User: The target is a bacterial peptide transporter.

Target sequence: MATTNSSYPADLAARLALEQQTSQIKRRDYQAAFMAARSDVKKAMEAGYTLKIIWEHMRDIGRIPFRYETFLKYVRQHITNAPPGSMSHGSAK

Starting minibinder sequence: SEGEVISPAEEERILDELADLSEELPEEEAERYSDQLAGLMWSALMRKAKRMIPEIRRRLARLRAQ

Predicted structure:
Amino acid sequence: MATTNSSYPADLAARLALEQQTSQIKRRDYQAAFMAARSDVKKAMEAGYTLKIIWEHMRDIGRIPFRYETFLKYVRQHITNAPPGSMSHGSAK
Amino acid sequence: SEGEVISPAEEERILDELADLSEELPEEEAERYSDQLAGLMWSALMRKAKRMIPEIRRRLARLRAQ
């Protein structure tokens, strides 16, 4: 099972660790981008804009570099903990 | 009792993994899952999220083999 660092199992482990590190850096950067925009996202929701329109705008102006479903995850995690249908803030799609 | 009670911390990890995987998909493939993922991320439907992770992993593996 275990072999030297130059063996295939060690090479595979190194690749997986690099992929995990890259994913952790991306996730950190995504979360930081969302948190920086959070106040404006919340204000736009209170003004009655749909989440899809808010996300499209934030993407267009370069503040949010991630997909719509990732945006919904962050909104749920950091702005609302309520079910989507409990308040009017646009359709989730 | 429910042997699958998922803590809020585990919920977050599962949704984070799913979001990370969906971000790896090419744009045209991501559209295949877009409606399901949007509803899932908003509703935090854990059973569906756990099922979709291996499905998307298999899709990524198949695309890379082509």

Expert: Every structure, gain, loss and neutral effect described here is a computational estimate, not a measurement.

User: Binder A30, in helix 2, grazes target R67. What does A30→R do?

Expert: The variant is predicted to bind worse, so the starting design remains the incumbent, the best so far. No reliable pose emerges, but a long, positive side chain may crowd or repel target R67.

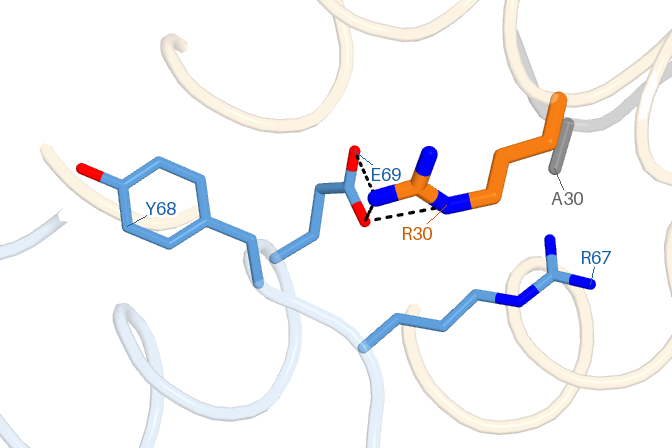
A30→R is shown with the old side chain gray, the new one orange, and target R67, Y68 and E69 blue. Here and below, any dashes link polar atoms that lie close in one sampled model; the text counts only contacts that most of the models share.

User: Binder E23, in helix 1, rests against target Y30, F66 and R67 and hydrogen-bonds to T70 and the R67 backbone. What about E23→D?

Expert: It is predicted to bind worse and is dropped. D23 forms salt bridges with target K26 and R67 and a hydrogen bond to Y30, but loses the original packing and hydrogen bonds. Aspartate keeps the charge yet probably lacks the reach.

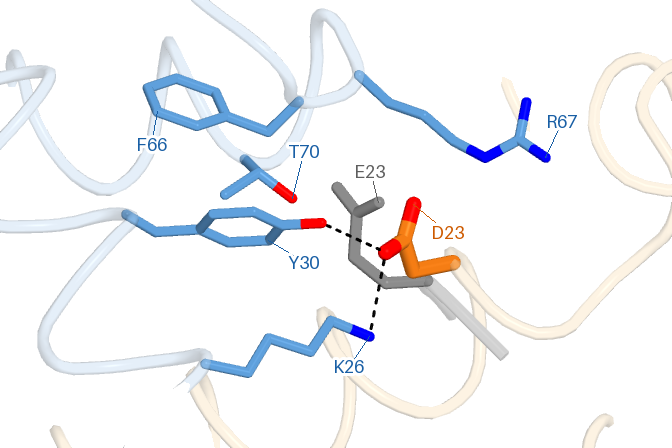
E23→D is shown with target K26, Y30, F66, R67 and T70.

User: Binder S22, in helix 1, lightly contacts target R67 and E69, while A44, in helix 3, lies against target R76. How do S22→K and A44→Q fare together?

Expert: Predicted binding is about the same, and the incumbent stays. K22 makes a salt bridge with target E69, while Q44 has no lasting contact. The pose shifts, giving binder E12 and L15 new packing but costing E23 its bond to the target R67 backbone. Gains and losses may cancel.

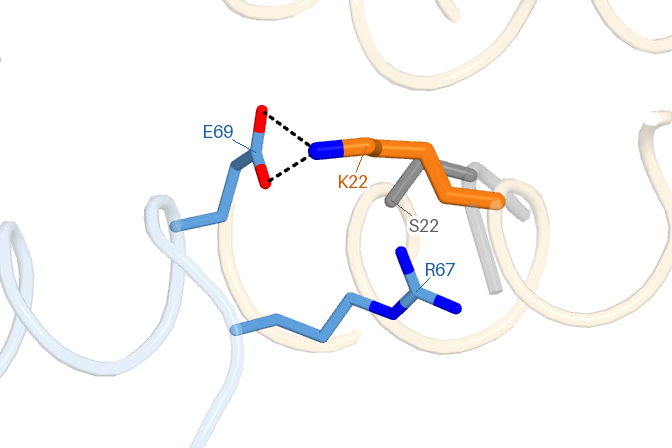
S22→K is shown with target R67 and E69, the old binder overlaid on the new pose.

User: What if S22→Y accompanies E23→F, replacing the serine near target R67 and E69 and the glutamate bonded to R67 and T70?

Expert: This pair is predicted to bind far worse and is discarded. Its placement is uncertain. Phenylalanine cannot make glutamate's hydrogen bonds, and adjacent rings may be too bulky, though their effects cannot be separated.

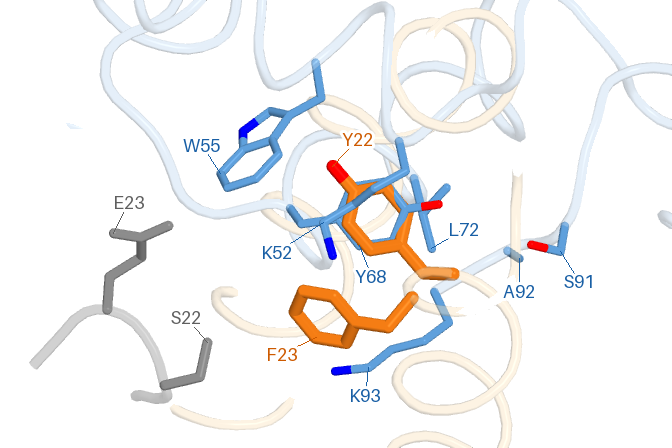
S22→Y and E23→F are overlaid on the earlier pose, with target residues including K52, W55, Y68 and L72.

User: And E23→N with A30→S? Both original residues meet target R67, the alanine only faintly.

Expert: The incumbent holds, as the variant is predicted to bind worse and has no dependable pose. Asparagine is shorter than glutamate and uncharged, so it may miss the bonds to target R67 and T70. The serine could also contribute.

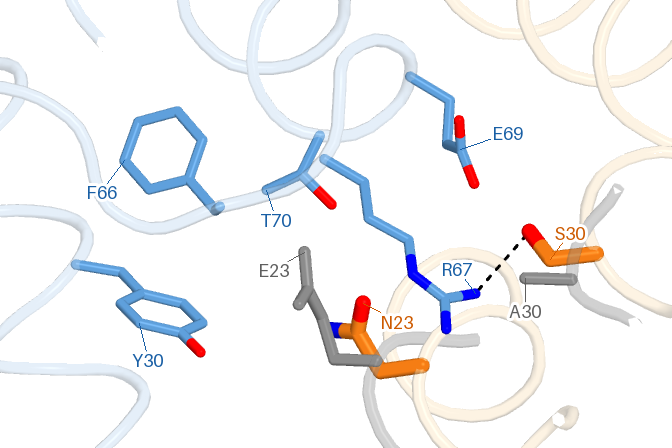
E23→N and A30→S are shown with target Y30, F66, R67, E69 and T70.

User: Binder A19, in helix 1, sits against target K73, as A44 does against target R76. What comes of A19→G with A44→I?

Expert: Together they are predicted to bind far worse, and neither is kept. No trustworthy pose results. Glycine may loosen the helix and remove useful packing, or branched isoleucine may fit poorly beside target R76.

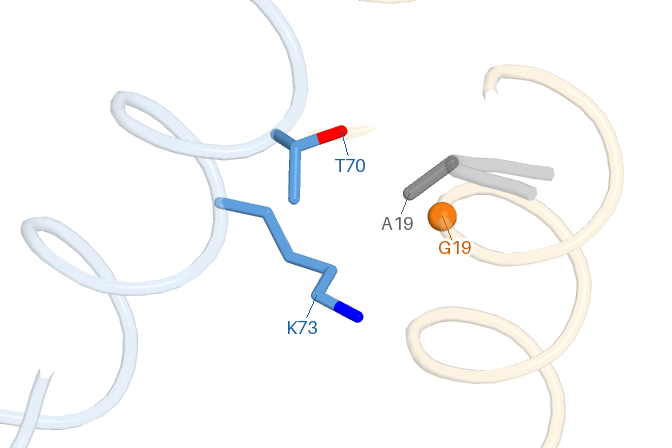
A19→G is shown with target T70 and K73.

User: Binder E11, in helix 1, just brushes target R76. How does E11→L do?

Expert: It is predicted to bind far worse, so E11 stays. The variant cannot be placed reliably, and so faint a contact hardly explains the loss. Perhaps glutamate's attraction to arginine matters even without close packing.

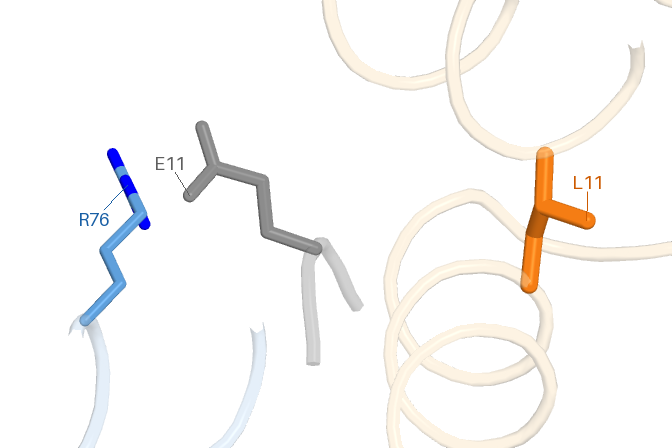
E11→L is overlaid on the earlier pose beside target R76.

User: What about E23→L, where glutamate lies against target Y30 and F66 and bonds to R67 and T70?

Expert: With leucine, the design is predicted to bind far worse, and the incumbent stands. There is no clear pose. Despite the aromatic neighbours, a hydrophobic side chain apparently cannot replace glutamate's charge and hydrogen bonds.

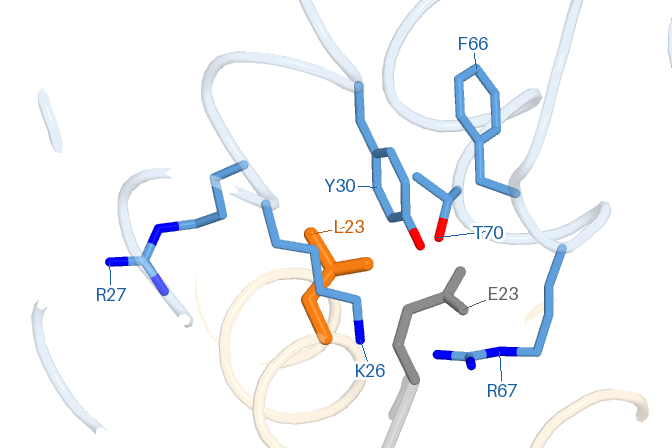
E23→L is shown with target K26, R27, Y30, F66, R67 and T70.

User: What happens when A19→Q replaces the alanine against target K73?

Expert: That variant is predicted to bind worse and is set aside. Its contacts are unresolved, but glutamine may be too long for a space that suits a methyl group.

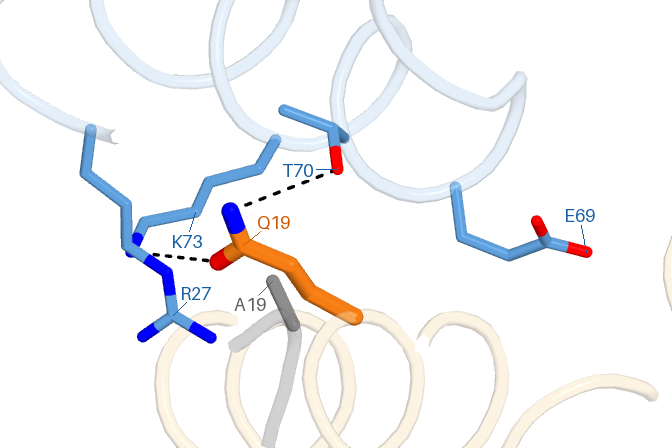
A19→Q is shown with target R27, E69, T70 and K73.

User: Binder E27, in helix 2, skims target R67, whose backbone bonds to binder E23. How about E23→N with E27→D?

Expert: The combination is predicted to bind worse, leaving the incumbent unchanged. No convincing pose appears. Shortening both side chains and removing a charge could weaken the hold on target R67, though neither substitution is isolated.

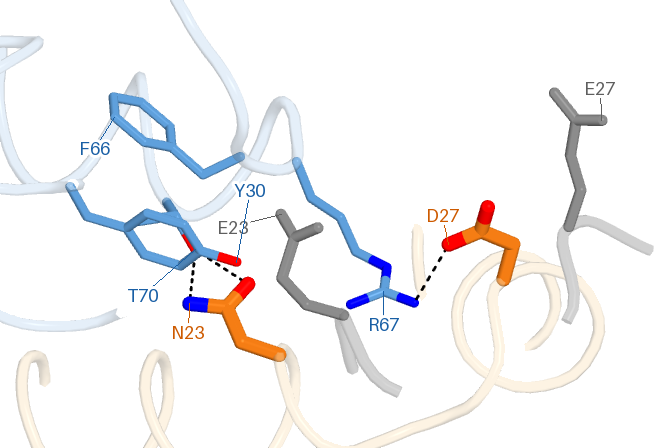
E23→N and E27→D are shown with target Y30, F66, R67 and T70.

User: Binder E55, in helix 3, has no persistent contact with the target. What does E55→V do?

Expert: This variant is predicted to bind better and becomes the incumbent. V55 has no persistent contact either, and binder W42 loses its packing with target P84, so the contacts do not explain the gain. An indirect effect of removing a negative charge is possible.

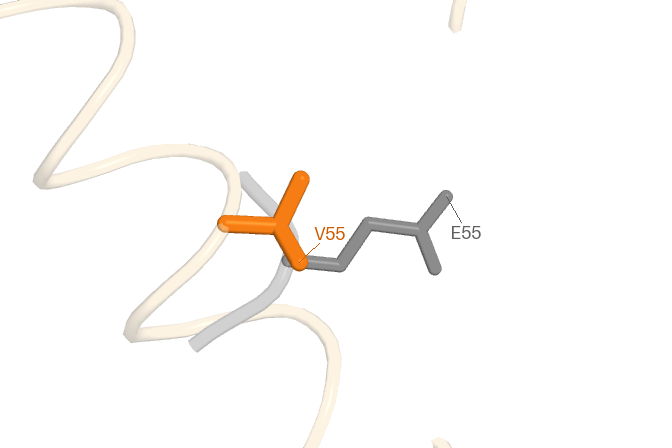
E55→V is shown with no target residue near enough to draw.

User: In binder helix 3, S43 grazes target P84 and I53 has no regular target partner. What if S43→A and I53→V join V55?

Expert: The result is predicted to bind worse than the new incumbent, so the pair is dropped. Neither new residue engages the target steadily. Binder L15 and M41 gain packing, but W42 loses target L51, L72 and V75, suggesting an unfavorable repositioning of helix 3.

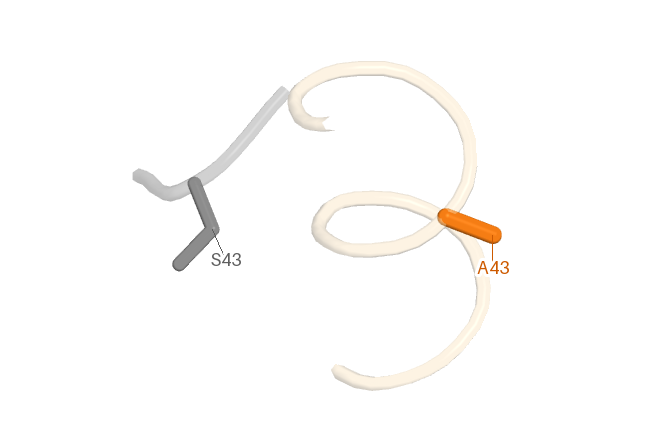
S43→A is shown with the old binder overlaid on the new pose and no target residue in range.

User: Binder A19 still leans on target K73. How does A19→E fare?

Expert: It is predicted to bind far worse, so alanine remains. The pose is undetermined. Glutamate could in principle pair with lysine, but a lack of room probably outweighs that attraction.

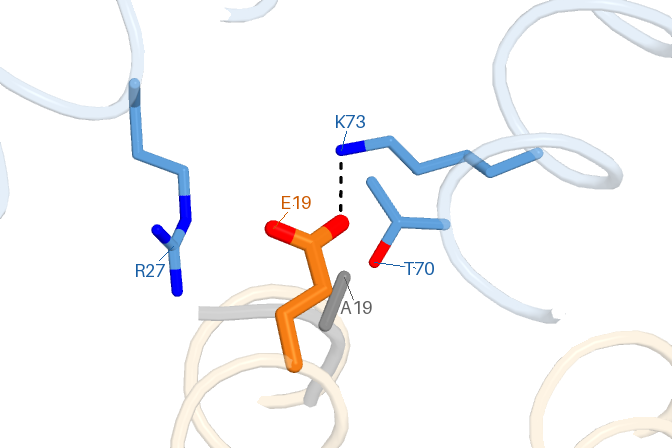
A19→E is shown with target R27, T70 and K73.

User: And A19→L, at the same contact with target K73?

Expert: This too is predicted to bind far worse, has no reliable pose and is not kept. Polar, charged and hydrophobic replacements all lose, which points to size as the likely constraint.

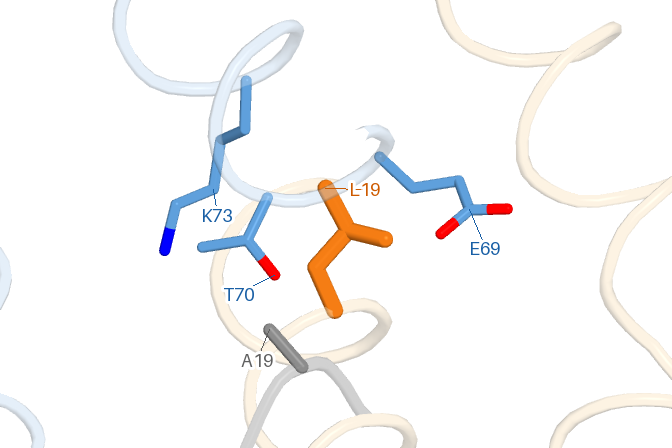
A19→L is shown with target E69, T70 and K73.

User: In the incumbent, E23 meets target Y30, F66 and R67, hydrogen-bonds to T70 and the R67 backbone, and also bonds to R67 through its own backbone. What about E23→Q?

Expert: The glutamine variant is predicted to bind worse, so E23 stays. Q23 retains the packing and the bond to the target R67 backbone, but the T70 bond and the one from its own backbone disappear. With length preserved, the charged carboxylate itself seems to matter.

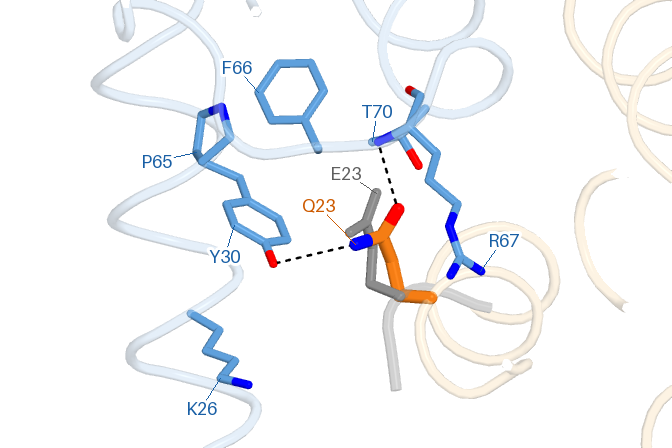
E23→Q is shown with target residues including Y30, F66, R67 and T70.

User: Binder M41, in the loop before helix 3, lies against target E69 and K73, while I53 has no stable target contact. What do M41→S and I53→V do?

Expert: The variant is predicted to bind far better and becomes the incumbent, carrying both substitutions alongside V55. Neither new residue contacts the target consistently, but the pose shifts. Binder L15 gains packing with target R76, L18 with E69, and S34 with Y68. Meanwhile binder A38 leaves target Y68, and W42 leaves L72 and V75.

Removing methionine's bulk may let helices 1 and 2 settle more favorably. Still, neither substitution appears alone, and I53→V also occurs in a losing variant, so the credit belongs to the pair.

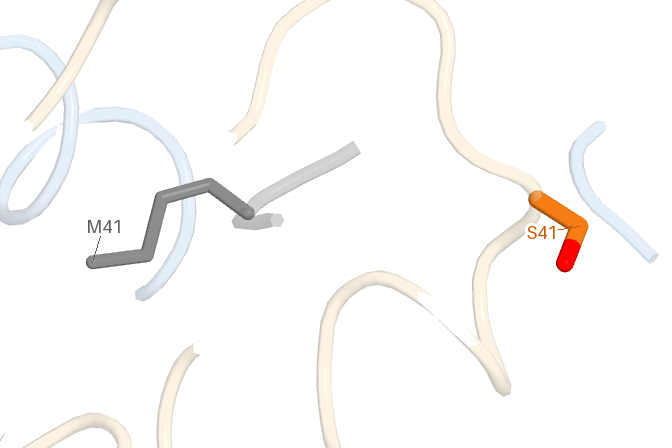
M41→S is shown with the old binder overlaid on the new pose and no target residue close enough to draw.

User: Binder L37, in helix 2, now only brushes target Y68, E69 and L72, while L45, in helix 3, rests on target L72. What about L37→F with L45→R?

Expert: It is predicted to bind about as well as the incumbent, which stays. F37 grazes target E69, and R45 forms a salt bridge with E69 while still meeting L72. Binder E27 gains packing with target R67, but S22 and S34 lose their hydrogen bonds to target E69, and S34 leaves Y68. The new bridge may simply replace existing interactions.

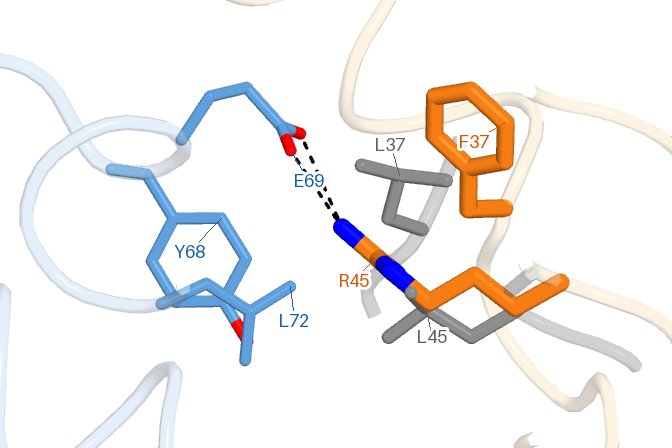
L37→F and L45→R are shown with target Y68, E69 and L72.

User: Which design is best overall, and what does this target want from a binder?

Expert: The best design carries M41→S, I53→V and E55→V, and is predicted to bind far better than the start, with a confidently modelled interface.

Its sequence is: SEGEVISPAEEERILDELADLSEELPEEEAERYSDQLAGLSWSALMRKAKRMVPVIRRRLARLRAQ

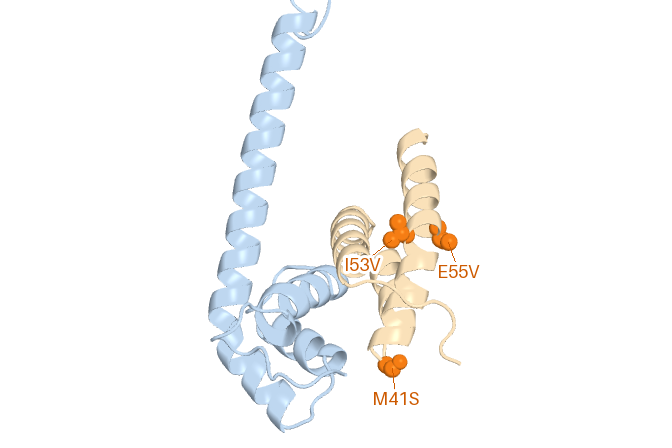
The final complex is shown with the target pale blue, the binder pale orange and the side chains that differ from the start as orange spheres.

The predictions favor acidic binder residues facing the target's basic ones: E11 with R76, D16 with K73, and D35 with K52. At binder position 23 they favor glutamate over every replacement tried, apparently because its length and charge both suit the site formed by target F66, R67 and T70. At position 19 they favor alanine, tucked against target T70 and K73.

Around these, binder L15 and W42 lie against target R76, L18 against E69, A30 against R67, and L45 against L72. The small, polar binder residues S22 and S34 hydrogen-bond to target E69. Several of these positions are never varied, so their ideal side chains remain open.

The predictions argue against enlarging binder A19, shortening or neutralizing E23, and placing leucine at 11 or arginine at 30. New salt bridges to target E69 bring no net predicted gain in the combinations tried. What the predictions reward is serine at 41 together with valine at 53, and valine at 55, all positions without lasting target contact in the final design.